# Reshaping a nanobody against a Protochlamydia protein

A lone acidic residue, a glutamate, sits among the mostly hydrophobic strands and loops of this binding site. It belongs to our target, a glyoxalase/bleomycin resistance protein/dioxygenase family protein from Protochlamydia. Every structure and outcome here is a model's prediction, not an experimental result.

Target: MFNSSMSHLILFVNNPEESAAFYAGLFGYQPVERSPTFVLFALPNGVMLGLWSKHTARPSVQVLGGGTEMCFAEESDDRVDALFHQWQDLGIPMTLAPVAMDGMSRTFVALDPDGHRIRIFCMEKEA

Starting nanobody: QVQLQESGGGLVQAGGSLRLSCAVSGSISNIYRLDWYRQAPGKQRELVASLILSFLETYADSVKGRFTITRDNAKNTVYLQMNSLKPEDTAVYYCHAREPVRYGGGEVIDYWGQGTQVTVSS

Predicted structure:
């Protein structure tokens, strides 16, 4: 029987050290493992986020970001906007500024150094 | 709590082989890293082999090509296959496991076994 409880997500990156600095800045804490070829963060929900050099990955990887999103829910539109402004102040590129869409009352999408998409959102509430 | 118990140490002549075993038990679901360390008399404990996320293997330069770390998930056992043994491999070998501190912001918890003696005679 397939165990669908995801243990970790691996992002393939050009420079794990650069990506480590980016995500440490985003998360506000340091990875549990850091090396020139592999970096590992422990997320609060128990999932591990790995950053693996595209130059050493097995099997080899030709494509980096753009085809997936990591999605993080927030409790309110105001928290989504606050995060947007905080990340904007850090110089983080955005591919979508805060907007309501498709059952999300507020959402934006940022990009990491390799174009991996990060979505922050709040779901519409029944009022 | 995680418990580690090494076995398989002993006396072997140079050029020989041994396989160390480490039985891993307890609350092991958050263990992301399993390692073998060794400590020779009068020396600091040194990392020998690592298995991160059950697939990423690394080795100390002194053992590359001679030692192999593997894991049997069904038995919750990690192995160190040691080939072409040399007298300088003589040490107490320790199994080590690591997990993150829940909500710990990058902090980790380390677990150690009691060690198993490997002696390589010339």
């Amino acid at each position: 029987m397939f165990n669908s409880s995801m243990s970790h997500l691996i992002l393939f990156v050009n420079n794990p050290e650069e990506s480590a600095a980016f995500y440490a800045g985003l998360f506000g804490y340091q990875p549990v493992e850091r090396s020139p070829t592999f970096v590992l963060f422990a997320l609060p929900n128990g999932v591990m986020l790995g950053l693996w050099s595209k130059h050493t990955a097995r099997p080899s990887v030709q494509v980096l970001g753009g085809g997936t999103e990591m999605c993080f829910a927030e409790e309110s539109d105001d928290r989504v906007d606050a995060l947007f402004h905080q990340w904007q102040d850090l110089g983080i590129p955005m591919t979508l500024a805060p907007v309501a869409m498709d059952g999300m009352s507020r959402t934006f999408v940022a990009l990491d150094p390799d174009g991996h998409r990060i979505r922050i959102f709040c779901m519409e509430k029944e009022a | 709590q995680v418990q580690l118990q090494e076995s398989g140490g002993g006396l072997v002549q140079a050029g020989g082989s041994l396989r160390l075993s480490c039985a891993v038990s307890g609350s092991i679901s958050n263990i992301y890293r399993l390692d073998w360390y060794r400590q020779a008399p009068g020396k600091q404990r040194e990392l020998v082999a690592s298995l991160i996320l059950s697939f990423l293997e690394t080795y100390a330069d002194s053992v590359k090509g001679r030692f192999t770390i593997t894991r049997d998930n069904a038995k919750n056992t990690v192995y160190l296959q040691m080939n072409s043994l040399k007298p300088e491999d003589t040490a107490v070998y320790y199994c080590h496991a690591r997990e993150p501190v829940r909500y710990g912001g990058g902090e980790v918890i380390d677990y150690w076994g009691q060690g198993t003696q490997v002696t390589v005679s010339s």

Numbering runs sequentially along each chain, without an antibody scheme. The glutamate is the target's Glu33, initially contacted by the binder's Tyr32, Arg33 and Arg98. Each variant is built on and compared with the template, meaning the best design so far.

1. With aspartate in place of Pro100 and arginine in place of Gly105, both in CDR3, the binder is predicted to bind far less avidly. Pro100 rests on the target's Ala42, while Gly105 grazes its Tyr29 and Gln30. The variant has no reliable pose. A charge beside nonpolar Ala42 may be costly, but either swap could be responsible.

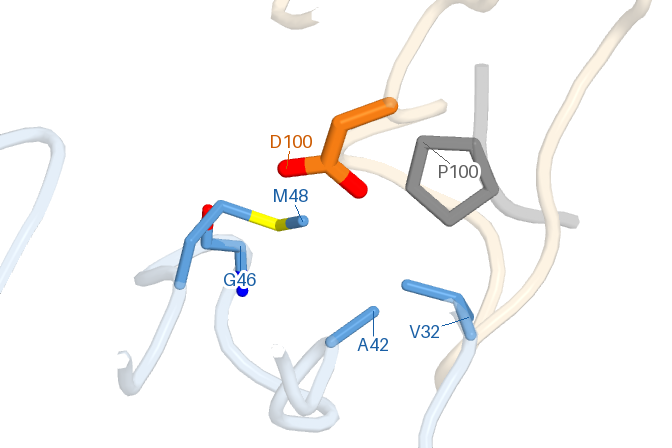
Aspartate in place of Pro100 near the target's Val32, Ala42 and Met48, with the old side chain gray, the new one orange and target residues blue. Each close-up shows one of several predicted models, with close polar atoms joined by dashes; the description keeps to bonds found in a majority of the models.

2. The variant with histidine in place of Arg33, in CDR1, is a far worse binder in the prediction. The arginine forms a salt bridge with the target's Glu33. Histidine, shorter and mostly neutral, probably cannot replace it, and no convincing complex emerges.

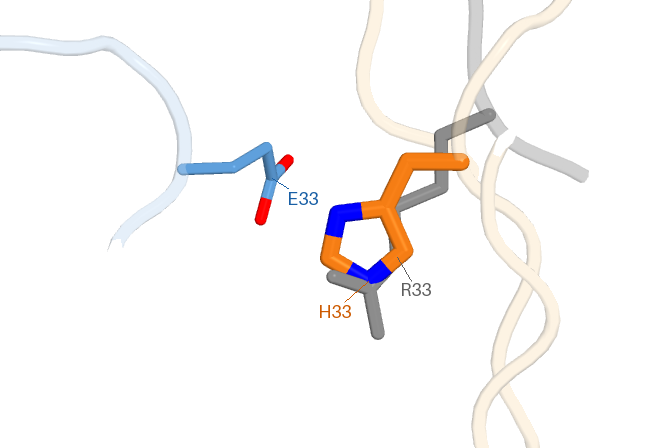
Histidine in place of Arg33, with the target's Glu33.

3. In the model, tyrosine in place of Arg33 and asparagine in place of Gly105 render the binder far less sticky. Its position on the target becomes uncertain. Tyrosine offers the target's Glu33 no positive charge, a likely cause, though the asparagine's share is unknown.

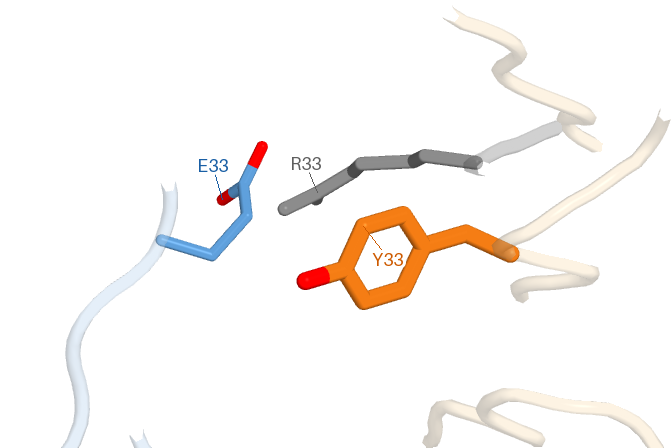
Tyrosine in place of Arg33, with the target's Glu33.

4. As a result of threonine in place of Arg98, in CDR3, much predicted affinity is lost. Arg98 supplies the other salt bridge to the target's Glu33. With short, neutral threonine there is no dependable pose, suggesting that the glutamate needs both positive partners.

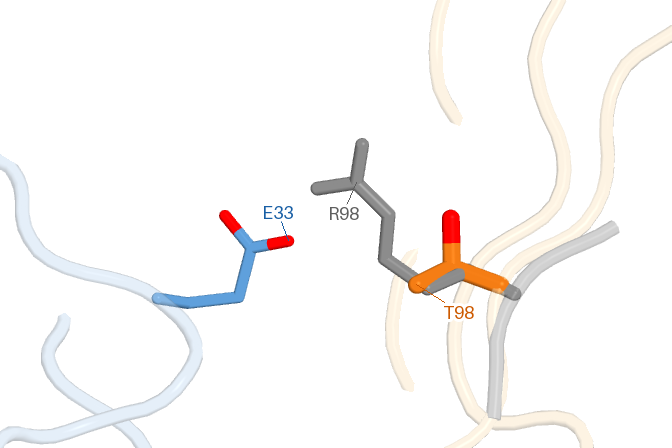
Threonine in place of Arg98, with the target's Glu33.

5. With phenylalanine in place of Tyr32, methionine in place of Leu53, arginine in place of Leu56 and leucine in place of Gly105, the binder is expected to bind far less avidly. Tyr32 hydrogen-bonds to the target's Glu33, and the two CDR2 leucines cover its His8, Phe38, Leu40 and Trp52. Losing a hydroxyl and charging a greasy patch could both hurt, but no trustworthy pose settles it.

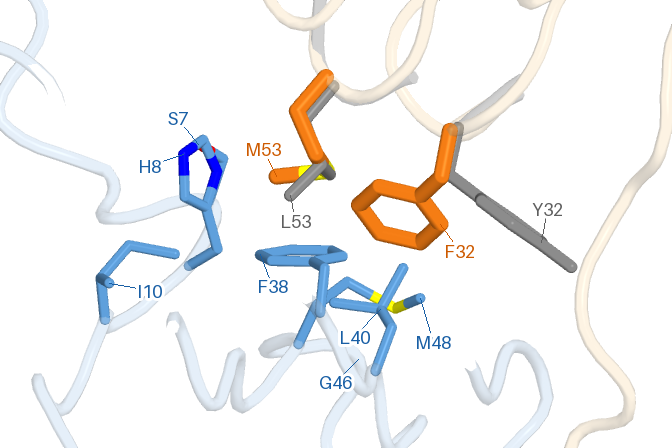
Phenylalanine in place of Tyr32 and methionine in place of Leu53, laid onto the template's pose near the target's His8, Phe38, Leu40 and Met48.

6. The variant with valine in place of Pro100 is predicted to be a far better binder. Valine keeps the contact with the target's Ala42, while the binder's Tyr103, already touching the target's Pro44, now also meets Ala42, Leu43 and Gly46. Replacing rigid proline with a small hydrophobic residue may let CDR3 settle closer. This becomes the template.

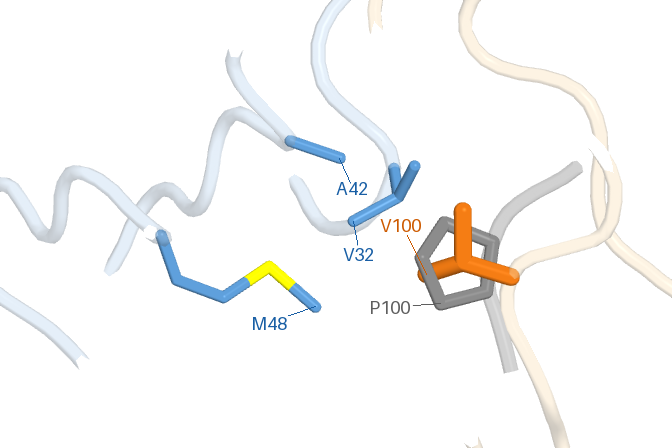
Valine in place of Pro100, with the target's Val32, Ala42 and Met48.

7. Glutamate in place of Tyr32, valine in place of Leu56, asparagine in place of Tyr103 and proline in place of Gly104 render the modelled binder far less sticky. No clear pose remains. Two well-packed rings disappear, and an acid arrives near the target's Glu33. Proline also lacks a backbone NH, which may disrupt Gly104's backbone hydrogen bond with the target's Ala42.

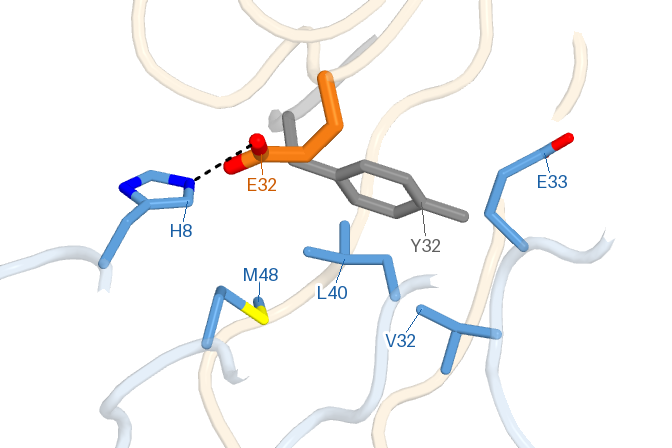
Glutamate in place of Tyr32, with the target's Val32, Glu33, Leu40 and Met48.

8. As a result of tryptophan in place of Tyr103 and threonine in place of Gly105, predicted affinity is gained. Tryptophan meets the same target residues as tyrosine: Ala42, Leu43, Pro44, Gly46 and Met48. Threonine only brushes the target's Tyr29 and Gln30. The broader ring may cover its patch better, though neither swap is tested alone. Both join the template.

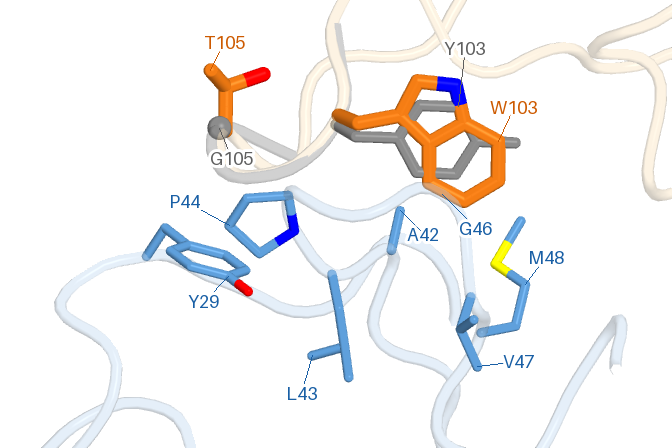
Tryptophan in place of Tyr103 and threonine in place of Gly105, with the target's Tyr29, Ala42, Leu43, Pro44 and Met48.

9. With phenylalanine in place of both Tyr32 and Ile52, the binder is predicted to bind less avidly. Phe32 still lies against the target's Val32, Leu40 and Met48, but loses hydrogen bonds to Glu33 and the Val32 backbone. Phe52, in CDR2, now meets the target's Glu33, and Trp103 reaches its Val47. The added packing apparently cannot repay the lost polar contacts.

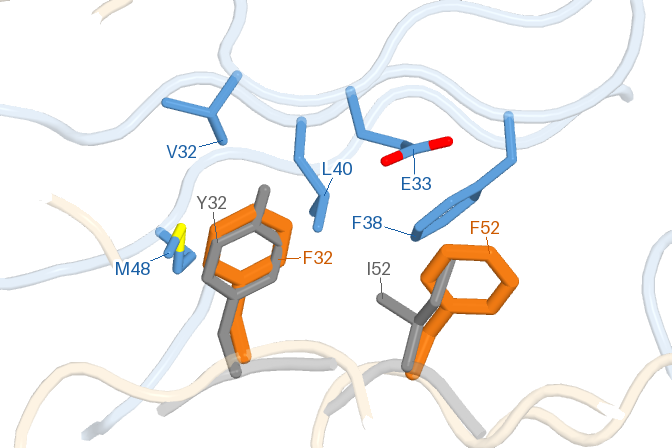
Phenylalanine in place of Tyr32 and Ile52, with the target's Val32, Glu33, Leu40 and Met48.

10. The variant with serine in place of Tyr32 and phenylalanine in place of Ile52 is a far worse binder by prediction. It cannot be placed with confidence. Only position 32 differs from the previous variant, so the ring's packing against the target's Val32, Leu40 and Met48 probably matters in itself.

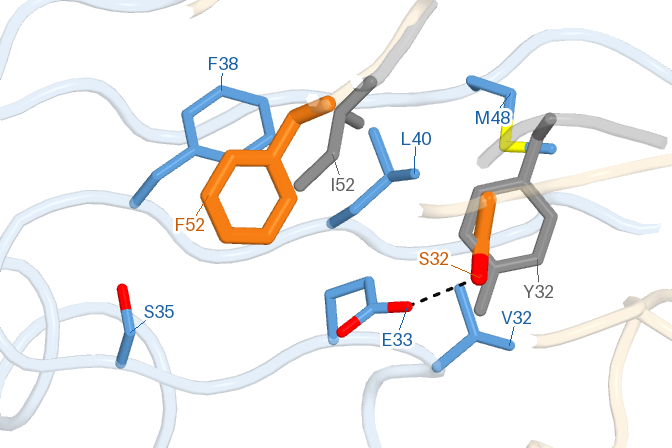
Serine in place of Tyr32 and phenylalanine in place of Ile52, with the target's Val32, Glu33, Leu40 and Met48.

11. In the model, leucine in place of Arg98 and tryptophan in place of Gly104 render the binder far less sticky. The pose is unresolved. Leucine cannot form a salt bridge with the target's Glu33, and tryptophan may crowd the spot where the binder's backbone meets the target's Ala42.

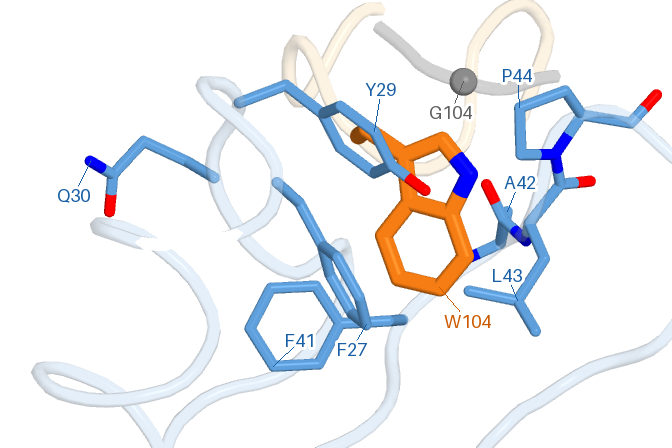
Tryptophan in place of Gly104, laid onto the template's pose near the target's Tyr29, Ala42, Leu43 and Pro44.

12. As a result of phenylalanine in place of Tyr32, arginine in place of Ile52, tryptophan in place of Phe55 and phenylalanine in place of Leu56, predicted affinity falls sharply. Both new CDR2 rings touch the target's Trp52, and Arg52 forms a salt bridge with its Glu33. However, Arg98's bridge, Tyr32's hydrogen bonds and Leu53's contact with the target's Leu40 vanish. The new arginine may displace a partner instead of adding one.

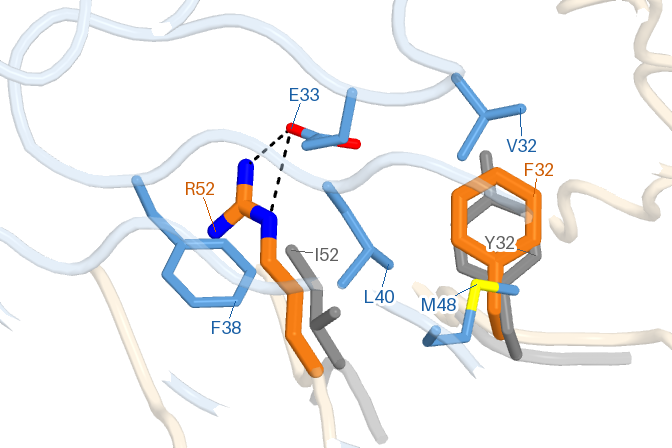
Phenylalanine in place of Tyr32 and arginine in place of Ile52, with the target's Glu33, Phe38 and Leu40.

13. With tyrosine in place of Phe55 and arginine in place of Gly106, the binder is expected to bind less avidly. Phe55 sits against the target's His8 and Trp52, which tyrosine only skims, perhaps because its hydroxyl fits poorly. Arg106 gains contact with the target's Gln30, evidently without rescuing the variant.

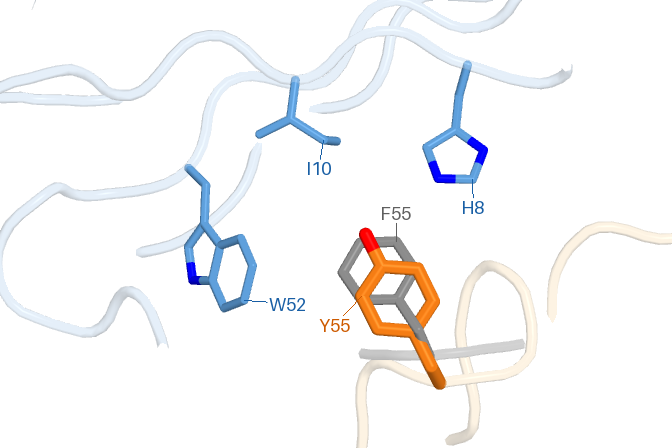
Tyrosine in place of Phe55, with the target's His8, Ile10 and Trp52.

14. The variant with glycine in place of Leu53, tryptophan in place of both Phe55 and Val100, and glutamate in place of Arg98 is predicted to be a far worse binder. No credible pose appears. Glycine removes packing against the target's His8, Leu40 and Met48, glutamate probably repels its Glu33, and the tryptophans may be too bulky.

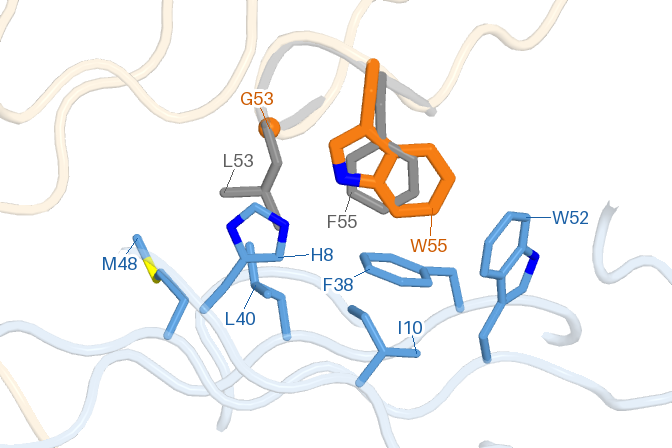
Tryptophan in place of Phe55 and glycine in place of Leu53, laid onto the template's pose near the target's His8, Leu40 and Trp52.

15. Aspartate in place of both Ser54 and Thr58, proline in place of Gly106 and alanine in place of Ile109 render the modelled binder stickier. Proline rests on the target's Gln30, which glycine only grazed. The other three positions make no lasting target contact, and Tyr32 loses its hydrogen bond to the target's Val32 backbone. These contacts hardly explain the gain. All four swaps enter the template.

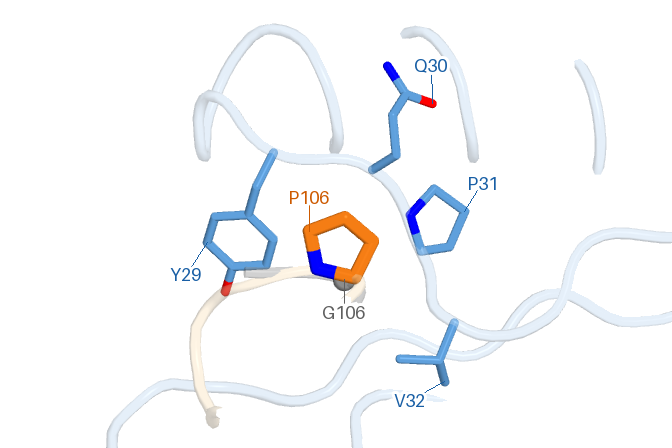
Proline in place of Gly106, with the target's Tyr29, Gln30, Pro31 and Val32.

16. As a result of glycine in place of Pro106, predicted affinity is about unchanged. The contact with the target's Gln30 fades, and Tyr32 regains its bond to the target's Val32 backbone. The previous gain therefore probably comes from among the other three swaps. The template keeps proline.

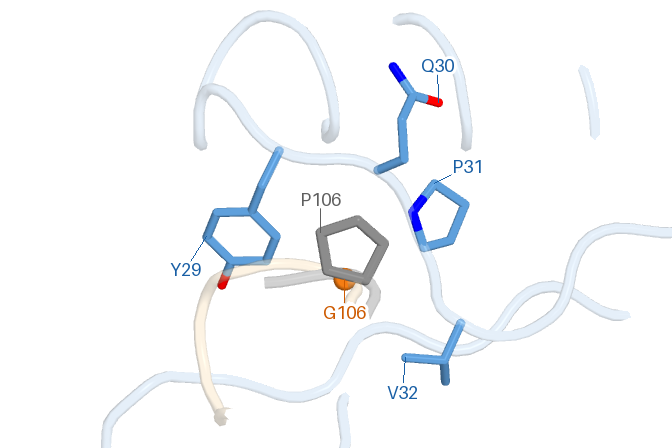
Glycine in place of Pro106, with the target's Tyr29, Gln30, Pro31 and Val32.

17. With valine in place of Tyr32, methionine in place of Ile52, histidine in place of Phe55 and threonine in place of Leu56, the binder is predicted to bind far less avidly. Val32 loses the hydrogen bond to the target's Glu33 and the packing on its Leu40 and Met48. Met52 makes only glancing contacts. His55 and Thr56 leave the target's Trp52, and Asp54 moves against that ring and Phe38, probably a poor substitute for hydrophobic cover.

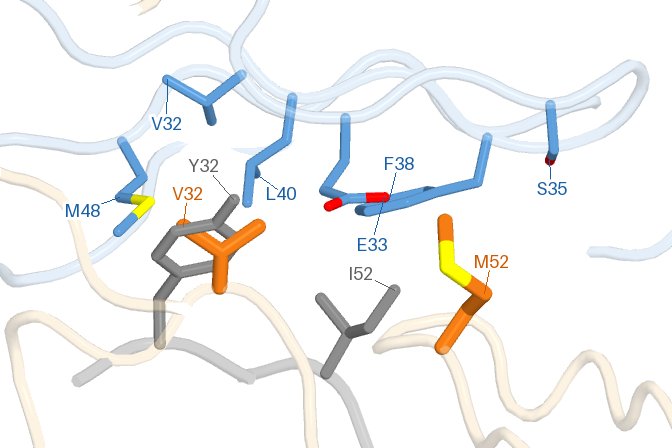
Valine in place of Tyr32 and methionine in place of Ile52, with the target's Glu33, Phe38, Leu40 and Met48.

18. The variant with lysine in place of both Arg33 and Arg98, methionine in place of Phe55 and serine in place of Thr105 is about as good a binder as the template in the prediction. Both lysines keep salt bridges to the target's Glu33, suggesting that positive charge on a long side chain is what counts. Methionine covers the target's His8 and Trp52, while serine stays as peripheral as threonine. The template stands.

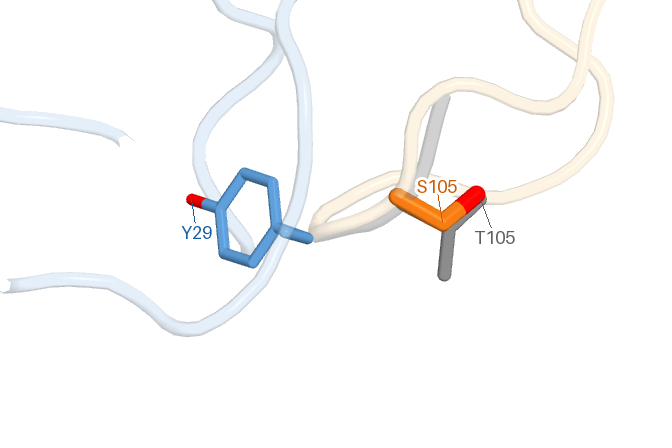
Serine in place of Thr105, with the target's Tyr29.

The best design overall is variant 15, predicted to bind far better than the start. It carries Asp54, Asp58, Val100, Trp103, Thr105, Pro106 and Ala109.

Final nanobody: QVQLQESGGGLVQAGGSLRLSCAVSGSISNIYRLDWYRQAPGKQRELVASLILDFLEDYADSVKGRFTITRDNAKNTVYLQMNSLKPEDTAVYYCHAREVVRWGTPEVADYWGQGTQVTVSS

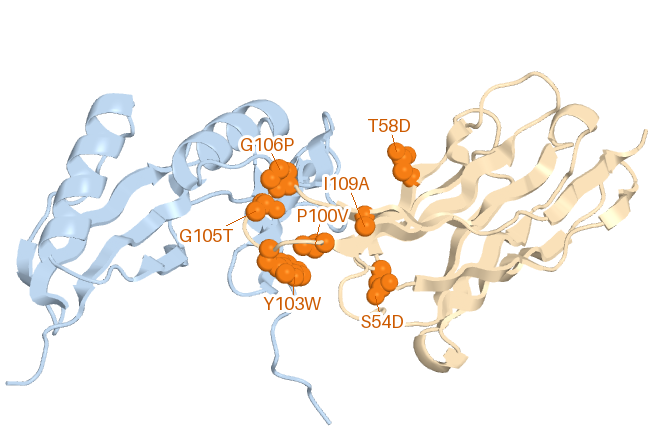
The final complex, with the target pale blue, the binder pale orange and side chains that differ from the start as orange spheres.

The predictions favor surrounding the target's Glu33 with arginine or lysine at binder positions 33 and 98, plus tyrosine at 32 for both its ring and its hydroxyl. In CDR2, they favor hydrophobic side chains over the target's His8, Phe38, Leu40 and Trp52: leucines at 53 and 56, and phenylalanine or perhaps methionine at 55. In CDR3, they favor valine at 100, a large aromatic at 103 and glycine at 104, all gathered around the target's Ala42. Binder positions 105 and 106 look more tolerant.

They argue against neutralizing or reversing either positive charge, shrinking the binder's Tyr32, or putting polar side chains on the hydrophobic patches. Bulk at binder positions 52, 100 and 104 also looks risky, though it appears only alongside other swaps.